The target is an HCP-like protein from Glomeraceae.

Target sequence: MEGIEMLKYAAENGLVMGQTFLGEAYERGQIGEKINDKEAIKFYFKAAKQNRGYYSHVAQLRLRDFRASNKILAGEEDIENVIKIYVEELKYYYDGKEKMLENIH

Starting nanobody, numbered sequentially along the chain: QVQLQESGGGLEQPGGSLRLSCATSGVTISSNDMGWYRQAPGKQRELVATFGSTRRPAYADFVEGRFTISRDNAKNTVYLQMNGLRPEDTAVYYCHAVQFNFKGFSYTEYWGQGTQVTVSS

Backbone model:
Amino acid sequence: MEGIEMLKYAAENGLVMGQTFLGEAYERGQIGEKINDKEAIKFYFKAAKQNRGYYSHVAQLRLRDFRASNKILAGEEDIENVIKIYVEELKYYYDGKEKMLENIH
Amino acid sequence: QVQLQESGGGLEQPGGSLRLSCATSGVTISSNDMGWYRQAPGKQRELVATFGSTRRPAYADFVEGRFTISRDNAKNTVYLQMNGLRPEDTAVYYCHAVQFNFKGFSYTEYWGQGTQVTVSS
């Protein structure tokens, strides 16, 4: 196992997959032995905002789940805009099915 | 090496149901992301439902609780149960797999050939 430190390093360096996986780790309580929805949303937002590849799309769907459960706080309207924009942007992504993501590694 | 074979599409009336199946080989569905996309004529391919290494599935907003993704790990098969079908659901539905690379932080996407779902107007 590469461990949580490797996920943190990947996420800090802007890797979409790392940000999404780190968000999942926080959501499932795998960091600090407790669920941390605030940190999960933060990293999902970073991944979704990049709008690159499958894992940005996963992050977008996770943010929609948090929105539906009222876990996205007042004043986070940028997240709502990101969620709305991604439906239109996904069309562009799937026109380029090849791996054209800048930060996958 | 990786093969994804969809089945279960067809013609339905509004409000009807279909169950799509995706038989897989060359990828283990319990350890990889699996999902369903659709592409309507003149439109881009769009995600319908996915479940990955996480325990809960995710669905596009237009699903509105009508579809359910599930899996049978023993049969290496993924399903999409489609209820409350609407004419807007008419599309080719594609099985999708994301195989995680052991080198970390890289992955390959695989697609089936698609199965047609037609909902009469």

Nothing here was tested at the bench: all structures and effects on binding are a model's predictions.

The first mutant, Y107L in the binder's CDR3, was inferior to the starting design by the score. Neither sequence gave a reliable pose, so no contact could explain the difference. The starting design remained the baseline.

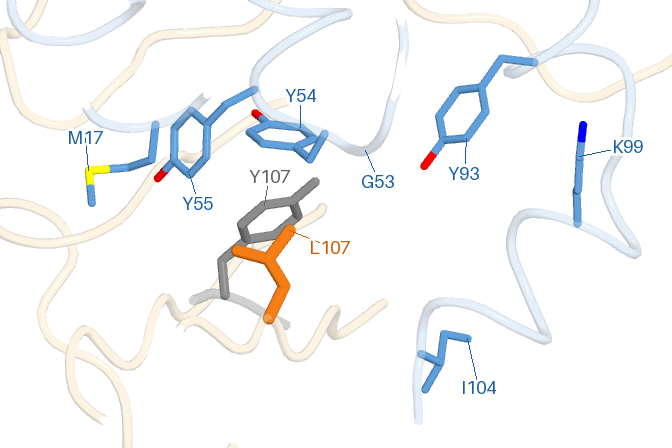
Y107L, with the old side chain gray, the new one orange and target residues, including M17, Y54 and Y55, blue. Dashes in these pictures mark polar contacts in a single prediction; a bond that most other predictions lack is treated as absent in the text.

Y59L/F100P, pairing a CDR2 change with one in CDR3, was favored by the calculation. A defined pose now emerged, in which L59 grazed the target's L61 and P100 lightly touched its M17 and Y55. Proline restricts the backbone and may have helped shape CDR3, but the two effects could not be separated. This mutant became the baseline.

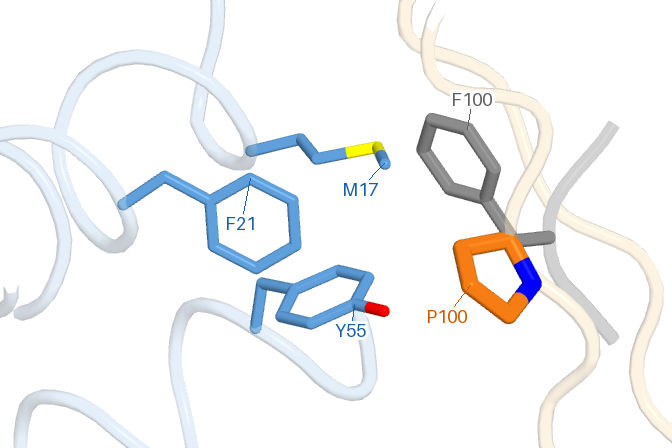
F100P beside target M17, F21 and Y55.

For T50S/S106L/Y107F, the predicted effect was strongly negative. In the baseline, T50 in CDR2 packed against and hydrogen-bonded to target Y54. In CDR3, S106 brushed target M17, while Y107 lay against target Y54 and Y55 and hydrogen-bonded to the Y54 backbone. The mutant had no dependable pose. Removing a methyl group and a hydroxyl around the same target tyrosine may have hurt, though the bulkier L106 could also have contributed.

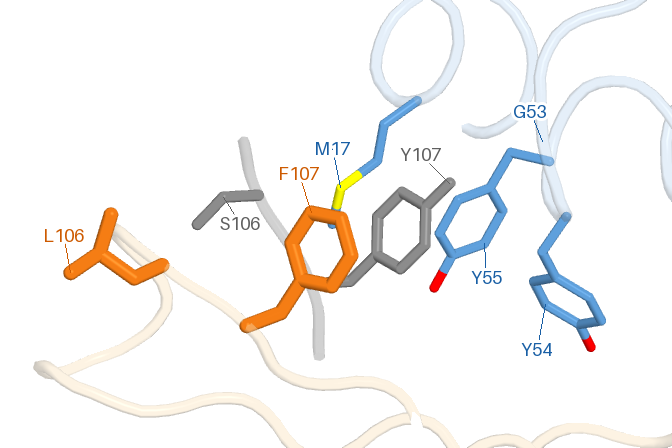
Y107F and S106L laid onto the earlier pose, near target M17, Y54 and Y55.

R55Y/V98I/Y107F was predicted to destabilize the complex severely. R55 in CDR2 had formed a salt bridge with target E24, albeit close to the like charge of target R62, and V98 in CDR3 had packed against target Y54 and Y55. The changes removed that charge, enlarged the valine and again deleted the Y107 hydroxyl. No clear pose remained, and no single change could be blamed.

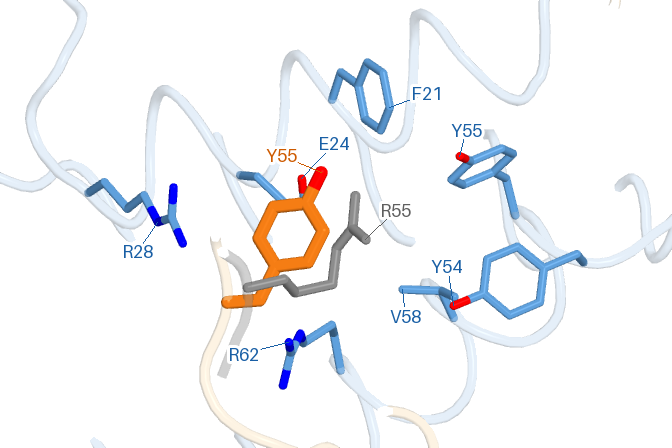
R55Y laid onto the earlier pose, near target E24, R28 and R62.

The calculation heavily disfavored Y107K. The binder's tyrosine had supplied both ring packing against target Y54 and Y55 and a backbone hydrogen bond; with lysine, the model could not place the binder confidently. This single change suggested that a flexible, charged chain was a poor substitute for a flat ring at this aromatic patch.

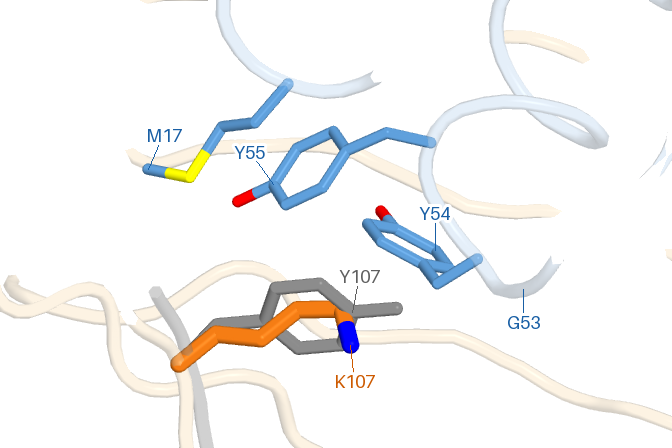
Y107K laid onto the earlier pose, beside target Y54 and Y55.

A58I, in CDR2, was predicted to stabilize the complex. Alanine had reached only target L61, whereas isoleucine packed against target V58, L61 and R62, probably covering more nonpolar surface. The pose also shifted: binder S53 gained a hydrogen bond to target E24, and binder T54 met E24 and R28, while framework residues Y37 and L47 lost contact with target H57 and L61, respectively. A58I was carried into the baseline.

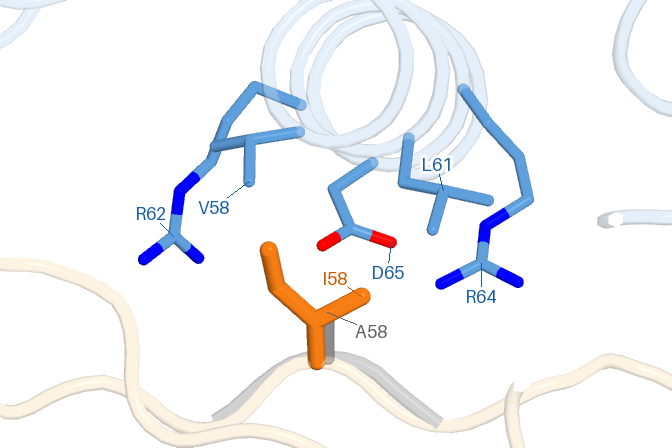
A58I with the old binder laid onto the new pose, near target V58, L61 and R62.

P100M/S106A/Y107R, all in CDR3, was far inferior by the score. P100 had packed against target M17 and S106 had skimmed it, while Y107 contacted target Y54, Y55 and E98. Although arginine could in principle pair with a glutamate, no reliable pose was found. Loss of the ring, as in Y107K, was a plausible cause, as was loss of proline's rigidity.

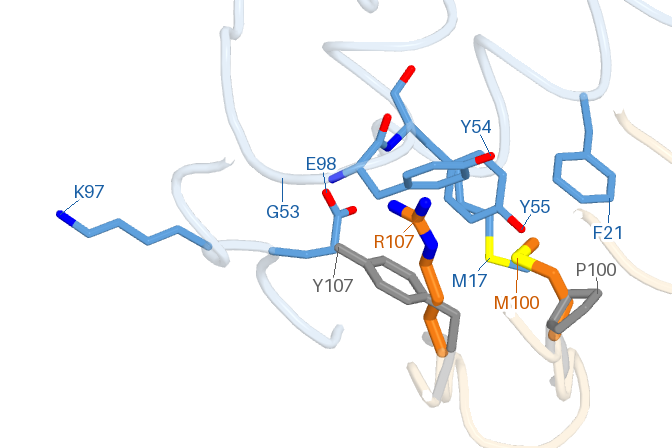
Y107R and P100M laid onto the earlier pose, near target M17, Y54, Y55 and E98.

The predicted effect of D33S/R55W/R56F was positive. In CDR1, S33 kept the aspartate's packing against target Y54 but not its hydrogen bond. In CDR2, R55 no longer had a steady partner in the baseline, whereas W55 packed against target R28. R56 had formed a salt bridge with target E27 and a backbone hydrogen bond to target R62, whose positive charge lay close to its own; F56 instead packed against E27, R28 and R62. Binder T54 lost its hold on target E24, R28 and R62.

Aromatic rings can lie along arginine side chains without charge repulsion, which may have outweighed the lost polar bonds. All three changes entered the baseline, with their individual contributions unresolved.

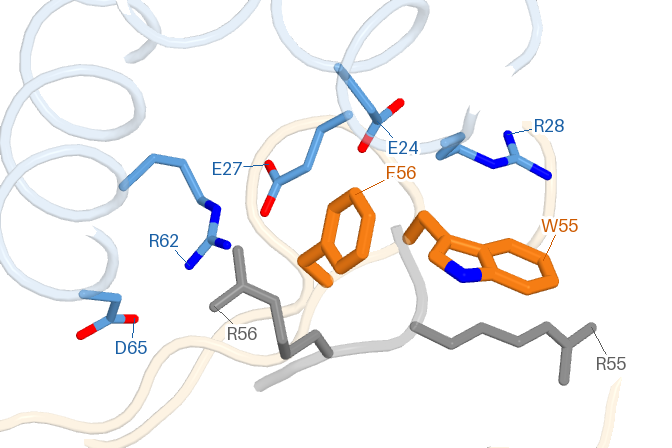
R56F and R55W beside target E27, R28 and R62.

F56N/V98Y was strongly disfavored by the calculation. The pose shifted, taking residue 56 from target E27, R28 and R62 to Y54 and Y94, and residue 98 from target Y54 and Y55 to V16 and R52. Both new residues made hydrogen bonds and binder T50 gained packing on Y54, but binder H96 and Y107 lost that tyrosine. The smaller, polar N56, the bulky Y98 or both may have dislodged the binder.

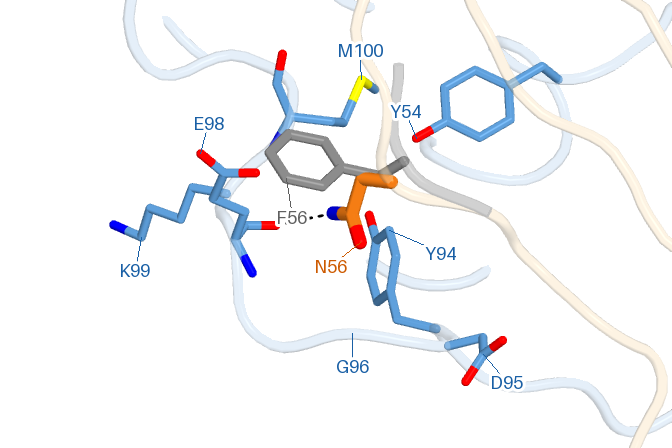
F56N with the old binder laid onto the new pose, near target Y54 and Y94.

With G52L, in CDR2, the predicted effect was negative. Glycine had hydrogen-bonded through its backbone to target Y54. Leucine packed against target F21, E24, Y55 and V58, but that bond disappeared, as did the contact of binder F56 with target R28. Adding a side chain apparently disturbed the loop's close fit.

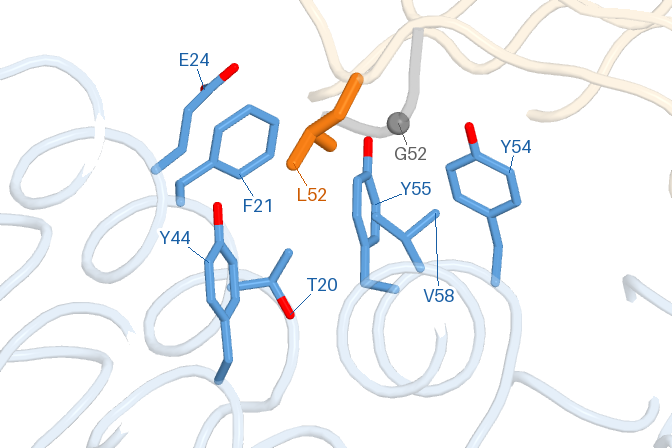
G52L among target F21, E24, Y54, Y55 and V58.

I58R/F105W ranked far below the baseline by the score and left no convincing pose. I58 had packed against target L61 and R62, and F105 in CDR3 had nestled among target M6, L7, A10, L15, M17 and G18. Arginine could have been repelled by R62, and tryptophan could have overfilled the hydrophobic pocket; neither change was tried alone.

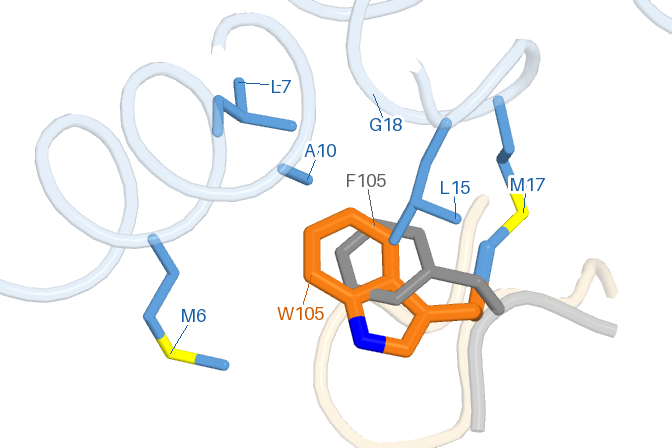
F105W with target M6, L7, A10, L15, M17 and G18.

S53N, in CDR2, was predicted to destabilize the complex greatly. Serine had packed against target F21. Asparagine kept that contact and added packing and a hydrogen bond with target E24, while framework residues R45 and L47 gained contacts with target Y94 and H57. These gains did not explain the result, a reminder that more contacts need not mean a better design.

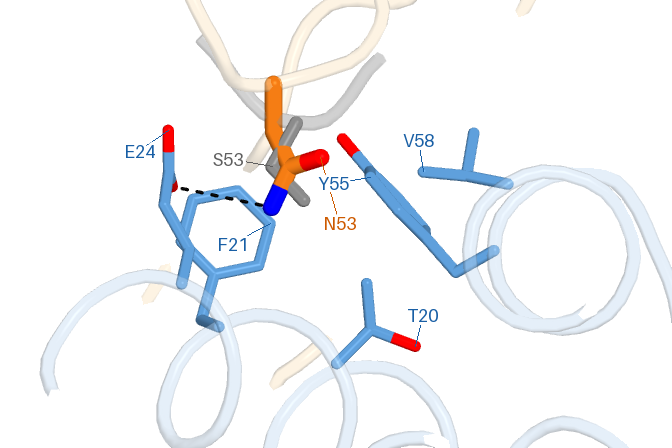
S53N beside target F21 and E24.

The calculation disfavored T50F/P100W by a wide margin. T50 had hydrogen-bonded to target Y54, and P100 had fitted against target M17 and F21. Phenylalanine lacks the hydroxyl for that bond, and both replacements were much larger than the originals. Crowding could explain why the model no longer settled on a pose.

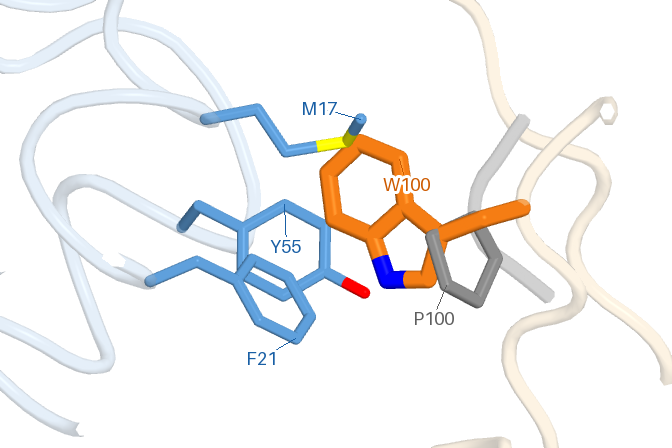
P100W laid onto the earlier pose, near target M17, F21 and Y55.

By the score, V98S was inferior to the baseline. Valine had packed against both target Y54 and Y55. Serine still touched Y54 but exchanged the Y55 packing for a hydrogen bond. The two rings seemed better served by a nonpolar neighbor, perhaps because a hydroxyl must shed water to sit there.

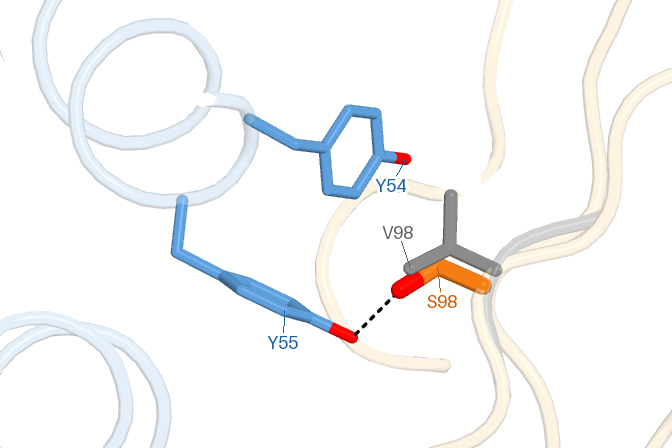
V98S beside target Y54 and Y55.

G52K also had a negative predicted effect. Lysine formed a salt bridge with target E24 and packed against target F21 and Y55, but the backbone bond to Y54 was gone. Binder W55 gained target E24 and E27, while F56 lost E27 and R28, and P100 lost M17. Leucine and lysine had now both cost the same hydrogen bond, suggesting that glycine's small size or backbone freedom mattered here.

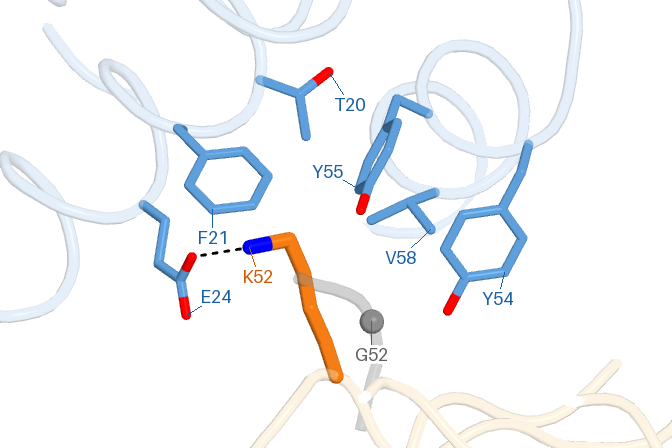
G52K near target F21, E24, Y54 and Y55.

S53I/T54R, in CDR2, was predicted to be highly destabilizing to the complex. S53 had rested against target F21, and T54 had only brushed target E24 and R28. The mutant lacked a credible pose. Together with S53N, this hinted that position 53 tolerated little extra bulk, although R54 might also have been repelled by R28.

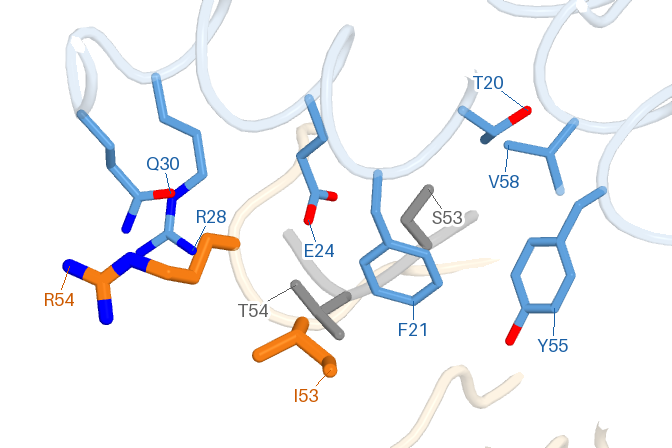
S53I and T54R laid onto the earlier pose, near target F21, E24 and R28.

S33E/F102G/Y107H was sharply disfavored by the calculation, and the binder took a different pose. E33 added a hydrogen bond to the target's Y54 backbone and packing against its Y55. In CDR3, however, G102 kept none of the phenylalanine's contacts with target M6, M17 and F21, and H107 merely grazed target V16 and M17, away from Y54 and Y55. The lost aromatic packing probably outweighed the gain.

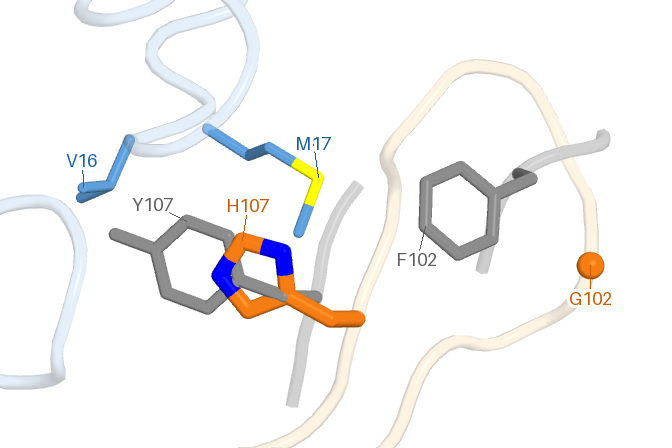
Y107H and F102G with the old binder laid onto the new pose, near target V16 and M17.

The best design overall carried D33S/R55W/R56F/A58I/Y59L/F100P. It was far superior to the start by the score and had a confidently predicted interface.

Final sequence: QVQLQESGGGLEQPGGSLRLSCATSGVTISSNSMGWYRQAPGKQRELVATFGSTWFPILADFVEGRFTISRDNAKNTVYLQMNGLRPEDTAVYYCHAVQPNFKGFSYTEYWGQGTQVTVSS

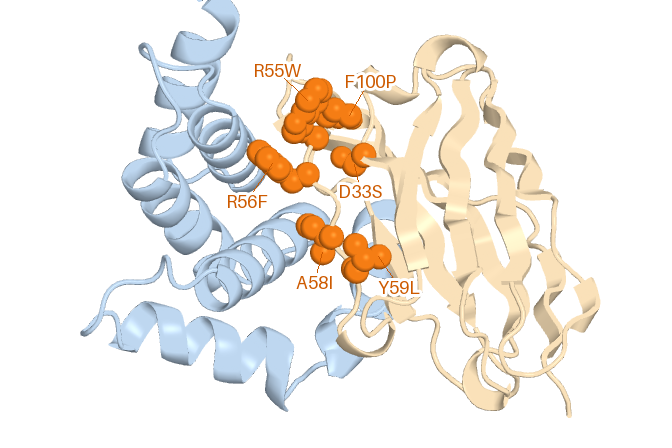
The whole final complex, with the target pale blue, the binder pale orange and side chains that differ from the start as orange spheres.

The predictions favored a binder that covered three neighboring target surfaces. The hydrophobic patch around target M6, M17 and F21 took the phenylalanines at binder positions 102 and 105 and the compact P100. Target Y54 and Y55 took a tyrosine at 107 and a small nonpolar valine at 98, with binder S33 and H96 also packing against Y54, and T50 and the G52 backbone hydrogen-bonding to it. The surface of target E27, R28, L61 and R62 took aromatic rings at 55 and 56 and a branched hydrophobe at 58. Beside it, target R64 bonded to the binder's L59 backbone and formed a salt bridge with framework D61.

Single changes argued against leucine or lysine at 52, asparagine at 53, serine at 98 and lysine at 107. Combined changes suggested, less firmly, avoiding extra bulk at 50, 98, 100 and 105, loss of the rings at 56 and 102, and positive charge near the target's arginines. Overall, the calculations favored well-fitted nonpolar and aromatic packing, and did not reward new polar bonds that came at its expense.